Designing a Minibinder Against a Hemerythrin Domain

The target is a hemerythrin domain-containing protein from Neisseriaceae, possibly a single domain of it: MKRHPALQDFSREHHTALSLANRIRKQPQADHQADIERHRDELLQHFDAEEQQFLPYWPQLPIALQQRFAAEHAELRRLLAQTPADAAQLAELLTAHVRFEERELFNAIQDLLPPAATS

We start from a 76-residue minibinder: MITPEQQAEIEEKESVAALLERMARDQEAYLREIPRDTPKGRRKYRLAAKNARLSRRFARQYRREARELRRKYLAQ

A model of the two together, with the target as the first chain:
């Protein structure tokens, strides 16, 4: 399915996040600290950008979507700040959060966006 | 004495509250830009104002929960 252009960069970044989570799940006994650290700044920037970009939509959305978004962003920031990392918990929440955004939040936001412009 | 795990639990709630407060402030700034001279503008204004109030209410709930946890753990 084609994602609205306003959300395409976020969905692309979700692929990178899921790839990290999949590497952790495939080798749960391995040390993932360096891999997590390499992705930390990119993930934090992704959260910041979503929080800024979604500002006009929250008033028109069910409040439960905003509450889950805020709670999961806050918990993911906490997990990314842990040393040593709890890689399994990070992989689980990151996967659940990306699925929430792609399947619920982004679909709801797209219904509020103007139609994609034709060039 | 508060353990590192207990401190992390408290800080998680404080972090959610801080994010909700930031979102409420941004919502409050946004609603000032909504014209109220049309019915659609007035509806958008009311929805944005309601969202900001709910976000601040939920933030207060998270901060209350954090204070209650701290009190509980300091009493152990």
């Amino acid at each position: 399915m084609k994602r609205h252009p306003a959300l395409q960069d976020f969905s692309r970044e979700h692929h990178t996040a899921l790839s990290l989570a999949n590497r952790i799940r495939k080798q749960p006994q391995a040390d993932h600290q360096a891999d997590i650290e390499r992705h930390r700044d990119e993930l934090l920037q992704h959260f910041d950008a979503e929080e800024q970009q979604f500002l006009p939509y929250w008033p028109q959305l069910p409040i439960a979507l905003q509450q889950r978004f805020a709670a999961e962003h806050a918990e993911l920031r906490r997990l990314l700040a842990q040393t040593p990392a709890d890689a399994a918990q990070l992989a689980e929440l990151l996967t659940a959060h990306v699925r929430f955004e792609e399947r619920e939040l982004f679909n709801a936001i797209q219904d509020l966006l103007p139609p994609a412009a034709t060039s | 004495m508060i353990t590192p795990e207990q401190q992390a639990e408290i800080e998680e709630k404080e972090s959610v509250a801080a994010l909700l407060e930031r979102m409420a402030r941004d919502q409050e700034a946004y609603l000032r830009e909504i014209p109220r001279d049309t019915p659609k503008g007035r509806r958008k204004y009311r929805l944005a104002a309601k969202n900001a109030r709910l976000s601040r209410r939920f933030a207060r709930q998270y901060r209350r929960e954090a204070r209650e946890l701290r009190r509980k753990y300091l009493a152990q």

The site lies on target helices, where nonpolar residues such as Leu55, Trp58, Ile63 and Ala70 mingle with glutamines and the charged Glu51, Glu75, Arg77 and Arg78. Every structure here is a computed model, and every outcome a prediction drawn from such models.

Swapped residues always belong to the binder, and the partners they touch to the target. Swaps up to position 33 lie in binder helix 1, and those from 47 onward in helix 2.

Problem: Leu19 rests on target Ala70, while Leu31 and Glu33 make no lasting contact. What do L19N, L31A and E33D do to the starting design?

Solution: The mutant ranks higher and becomes the best design so far. Asn19 hydrogen bonds to the Ala70 backbone and touches Ala74. That bond plausibly helps, though the three swaps are not tested separately.

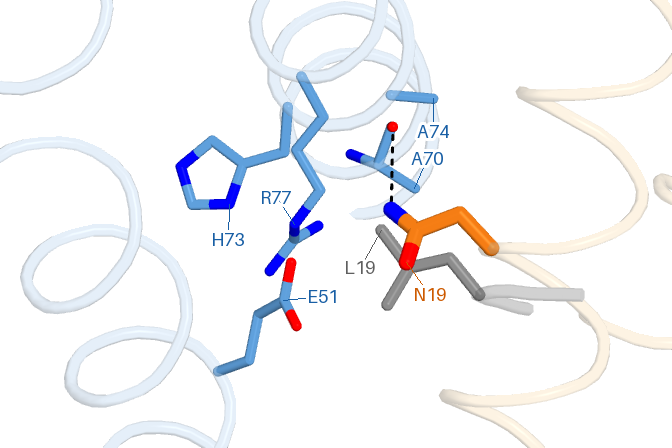
L19N, old side chain gray and new orange, with target Glu51, Ala70, His73, Ala74 and Arg77 in blue. Each close-up shows one of several predicted models, with close polar atoms joined by dashes; the text follows the consensus of the predictions, so the two can differ.

Problem: Met23 nestles among target Trp58, Gln66, Phe69 and Ala70, and Ala48 grazes Pro59. How do M23Y and A48S fare?

Solution: They score far below the best design so far and are dropped. No reliable pose emerges. Perhaps a rigid ring cannot fit where flexible methionine does.

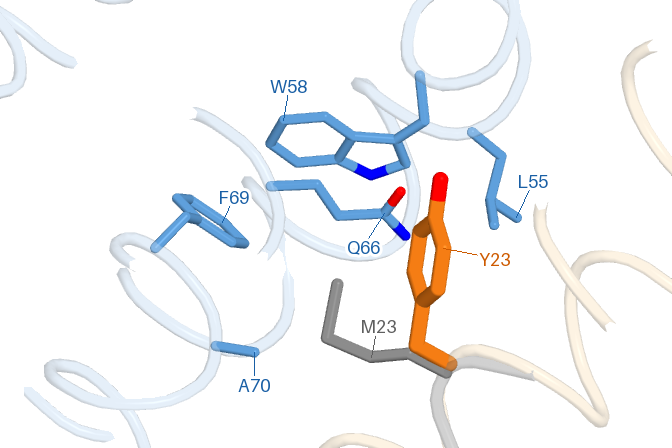
M23Y overlaid on the earlier pose, with target Trp58, Gln66, Phe69 and Ala70.

Problem: Ala8 brushes target Arg78, Glu12 lies against the similarly charged Glu75, and Gln27 hydrogen bonds to the Leu55 backbone while touching Pro59. What about A8E, E12Y and Q27D?

Solution: This mutant ranks far lower and is set aside. Its placement is uncertain, but aspartate lacks glutamine's donor amide and may forfeit the backbone bond.

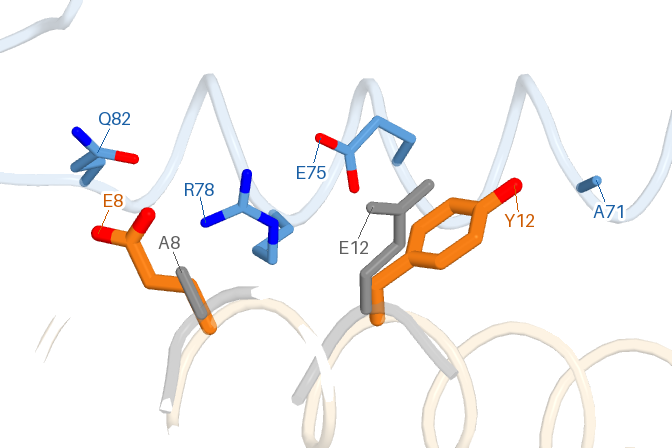
E12Y and A8E with target Ala71, Glu75, Arg78 and Gln82.

Problem: Glu12 adjoins target Glu75, Arg22 forms a salt bridge with Glu51 near Arg77, and Leu47 skims Pro59. What follows from E12R, R22K and L47M?

Solution: The trio is predicted to impair binding severely, so we discard it. The model settles on no clear arrangement. Lysine keeps the charge but might reach Glu51 less well.

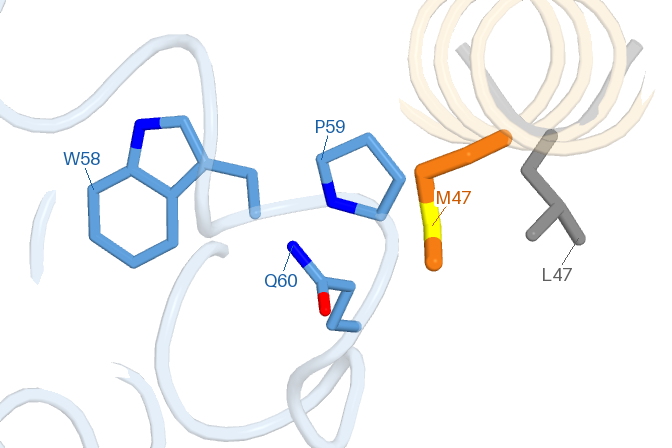
L47M on the earlier pose, with target Trp58, Pro59 and Gln60.

Problem: Asn19 bonds to the target's Ala70 backbone, and Asp26 bonds to Gln52 while touching Leu55. Suppose amide and acid trade places through N19D and D26N?

Solution: The exchange is expected to hurt greatly and is not kept. Without a trustworthy pose we can only infer a cause: charged aspartate cannot donate a hydrogen bond to a backbone carbonyl.

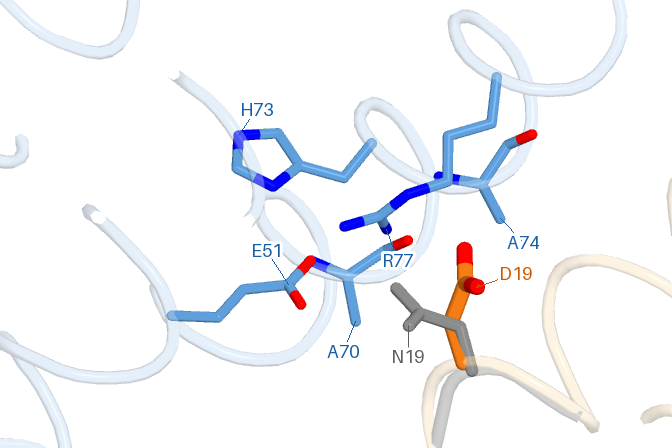
N19D on the earlier pose, with target Ala70, Ala74 and Arg77.

Problem: Tyr30 covers target Leu55 and Pro56, and Phe58 covers Ile63 and Gln67. Where do Y30I and F58S land?

Solution: They score far below the best design so far, which stands. The binder has no dependable position, possibly because removing both rings sacrifices too much packing.

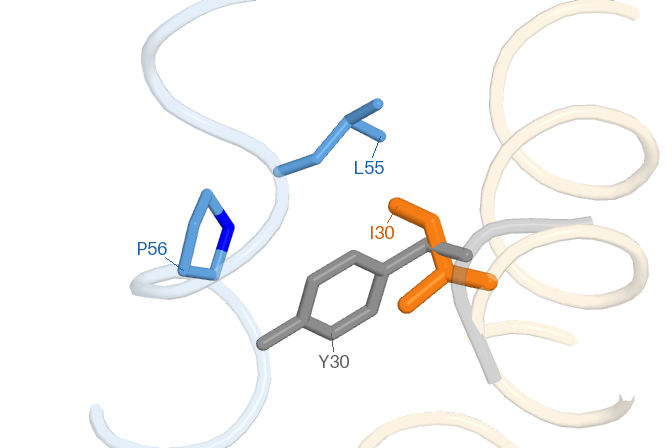
Y30I on the earlier pose, with target Leu55 and Pro56.

Problem: Take Tyr30 again, on target Leu55 and Pro56, along with Ser55, which just reaches Gln66. What happens with Y30W and S55K?

Solution: The mutant ranks much lower and is dropped. Both side chains grow, so crowding is conceivable, but there is no credible pose to check.

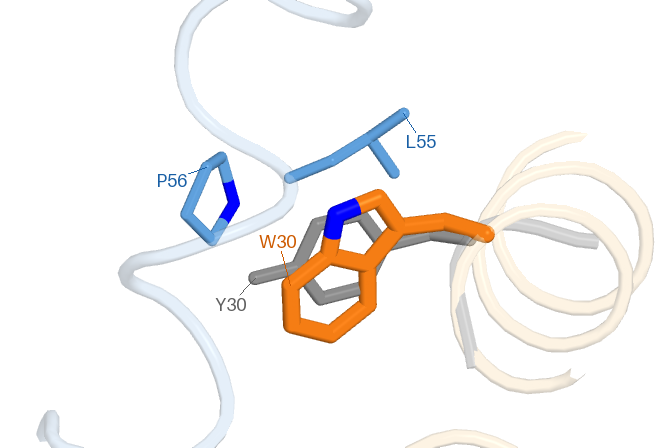
Y30W on the earlier pose, with target Leu55 and Pro56.

Problem: Ala8 lightly meets target Arg78, and Val16 sits on Ala71. How do A8Y and V16M compare?

Solution: They are predicted to impair binding sharply and are left behind. The complex is poorly defined. Compact valine may suit this close approach better than long methionine.

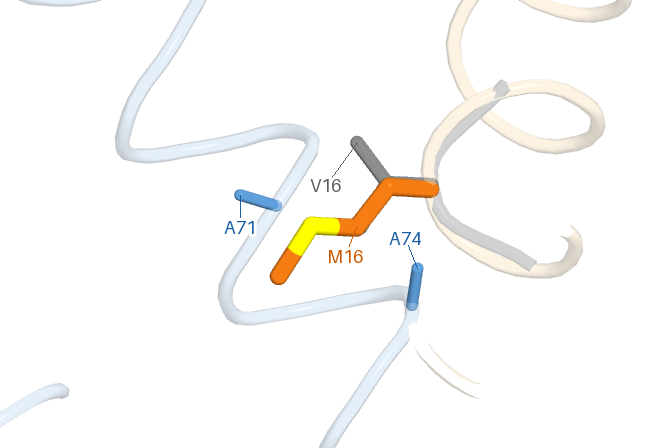
V16M on the earlier pose, with target Ala71 and Ala74.

Problem: Leu20 leans on target Ala70, and Leu54 on Ile63. What do you expect from L20I and L54Q?

Solution: The mutant scores above the best design so far and replaces it. Gln54 still meets Ile63, but Ile20 hardly reaches Ala70. Binder Met23 loses Trp58 and Gln66, and binder Gln27 loses its backbone bond. These contacts do not explain the gain.

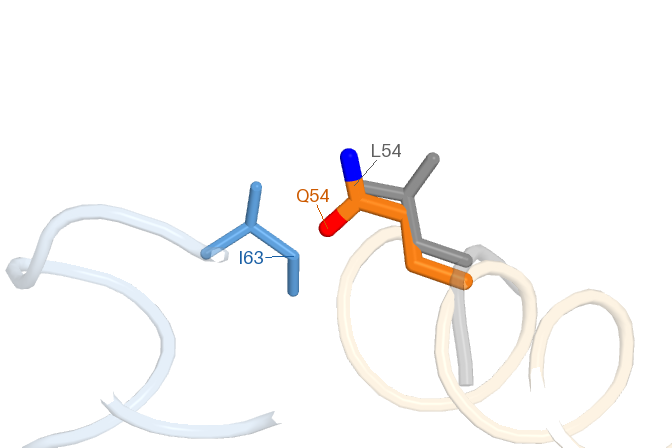
L54Q with target Ile63.

Problem: Ile20 now grazes target Ala70, as Leu47 does Pro59. What comes of I20L with L47G?

Solution: The pair is predicted to improve binding, and both carry forward. Leu20 settles against Ala70, while Gly47 remains marginal. Binder Met23 regains Trp58, and Gln27 its bond to the Leu55 backbone. Leucine may seat the helix better, though glycine could contribute.

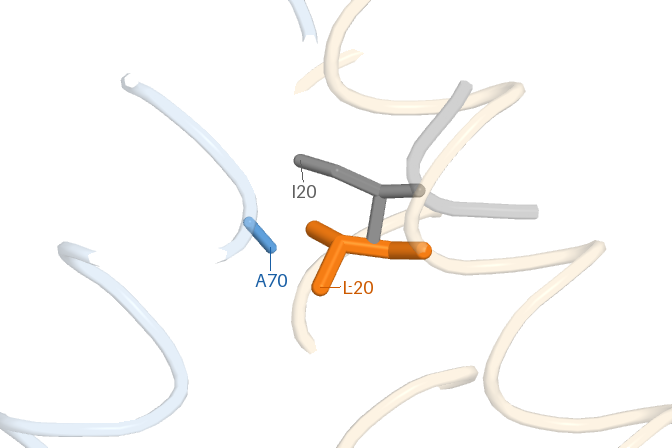
I20L with target Ala70.

Problem: Glu12 still faces target Glu75, and Leu20 contacts Ala70. Do E12I and L20F help or hurt?

Solution: They are expected to hurt, so neither stays. Ile12 touches Arg78, and Phe20 spans Gln67 and Ala70. The contacts offer no clear cause, and added packing evidently guarantees nothing.

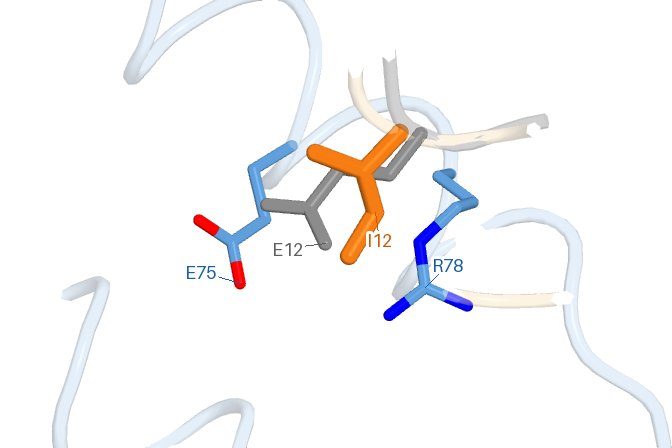
E12I with target Glu75 and Arg78.

Problem: Arg22 pairs with target Glu51, and Met23 tucks against Trp58, Gln66, Phe69 and Ala70. What about R22Y and M23Y?

Solution: This mutant ranks far lower and is discarded, with no convincing pose. Tyrosine cannot form the salt bridge, and both mutants containing Tyr23 fare badly, although neither isolates it.

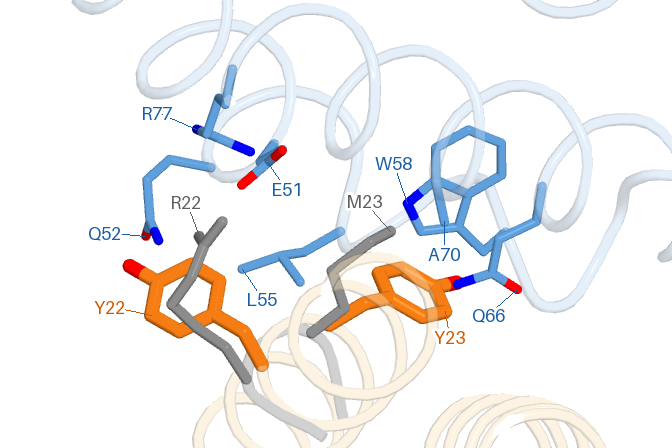
M23Y and R22Y on the earlier pose, with target Glu51, Trp58, Gln66, Ala70 and Arg77.

Problem: Glu12 presses against target Glu75, and Phe58 against Ile63 and Gln67. How do E12R and F58D perform?

Solution: Together they are expected to help, giving a new best design so far. Arg12 lies along Glu75 and Arg78, and Asp58 hydrogen bonds to Gln67. That bond or relief of the acid repulsion may outweigh placing two arginines close together. The earlier setback with E12R may therefore reflect its companion swaps or its different background.

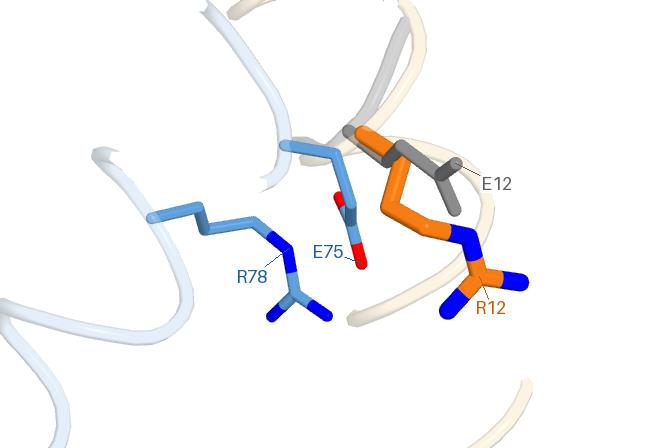
E12R with target Glu75 and Arg78.

Problem: Val16 touches target Ala71 and Ala74, while Gln27 rests on Leu55 and bonds to its backbone. What do V16I and Q27R bring?

Solution: They score far below the best design so far and are not adopted. Ile16 keeps both alanines, but Arg27 leaves Leu55 to touch Trp58 and bond to Gln66. Elsewhere in the binder, Asn51 gains Pro59, Arg12 loses its packing against Arg78, and Asp26 loses Leu55. Giving up contact with Leu55 is a likely cost.

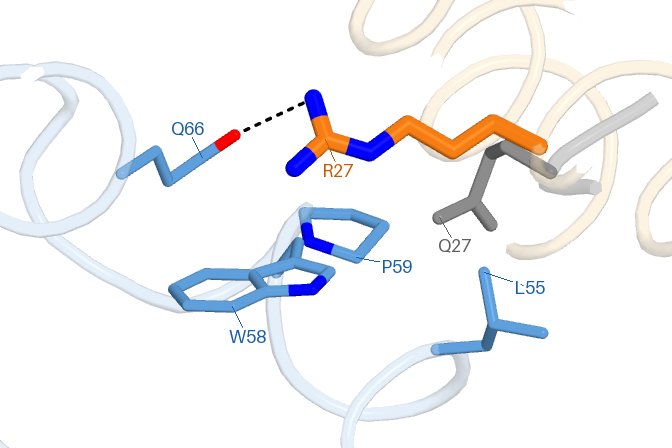
Q27R with target Leu55, Trp58, Pro59 and Gln66.

Problem: Leu20 meets target Ala70, and Tyr30 lies over Leu55 and Pro56. What is your guess for L20G and Y30F?

Solution: The mutant ranks much lower and is dropped. Phe30 keeps both partners, but Gly20 has none. Binder Val16 loses Ala74, while binder Asn51 gains Pro59. Glycine removes packing and tends to destabilize helices, making it the likelier cause, though the missing hydroxyl could matter.

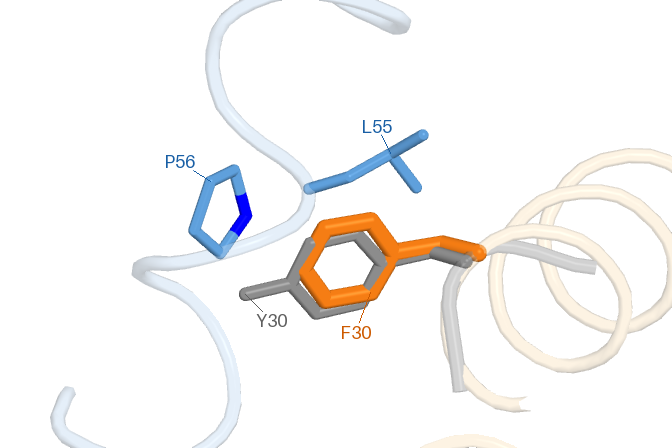
Y30F with target Leu55 and Pro56.

Problem: Val16 sits against target Ala71 and Ala74, and Asn51 hydrogen bonds to Gln66. How do V16F and N51S turn out?

Solution: They are predicted to impair binding greatly, and neither is kept. The binder cannot be placed reliably. Phenylalanine may crowd the alanines, and serine may fall short of Gln66.

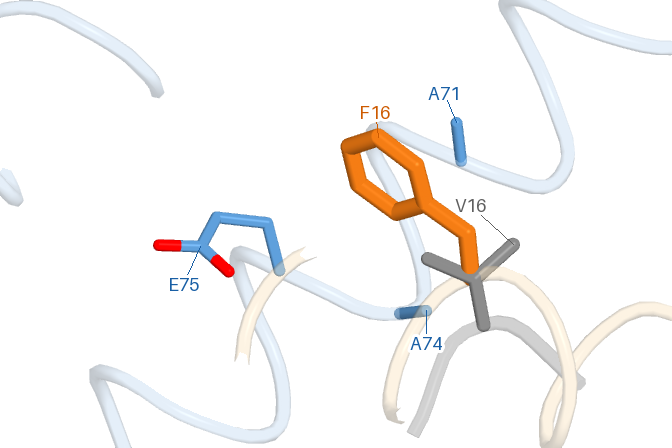
V16F with target Ala71, Ala74 and Glu75.

The best design overall ranks far higher than the start and has a confidently predicted interface. It carries E12R, L19N, L31A, E33D, L47G, L54Q and F58D: MITPEQQAEIERKESVAANLERMARDQEAYARDIPRDTPKGRRKYRGAAKNARQSRRDARQYRREARELRRKYLAQ

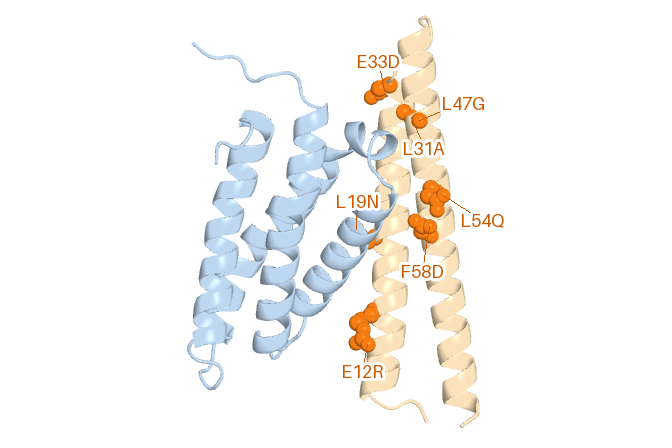
The final complex, target pale blue and binder pale orange, with side chains that differ from the start as orange spheres.

What does this target want? The predictions favor a first helix with moderately sized nonpolar side chains at its center: Val16 on target Ala71 and Ala74, Leu20 on Ala70, and flexible Met23 against Trp58 and Phe69. Farther along, aromatic Tyr30 covers Leu55 and Pro56.

Around these, they favor polar partners. Binder Asn19 bonds to the Ala70 backbone and Arg77, Gln27 to the Leu55 backbone, and Asp26 to Gln52, while Arg22 pairs with Glu51 and Arg12 lies beside Glu75. The binder's second helix adds Asn51 at Gln66, Gln54 at Ile63 and Asp58 at Gln67.

The predictions discourage larger residues at binder positions 16 and 23, glycine or phenylalanine at 20, and replacing Arg22, Gln27 or Tyr30. Because every mutant combines swaps, each of these preferences remains an inference.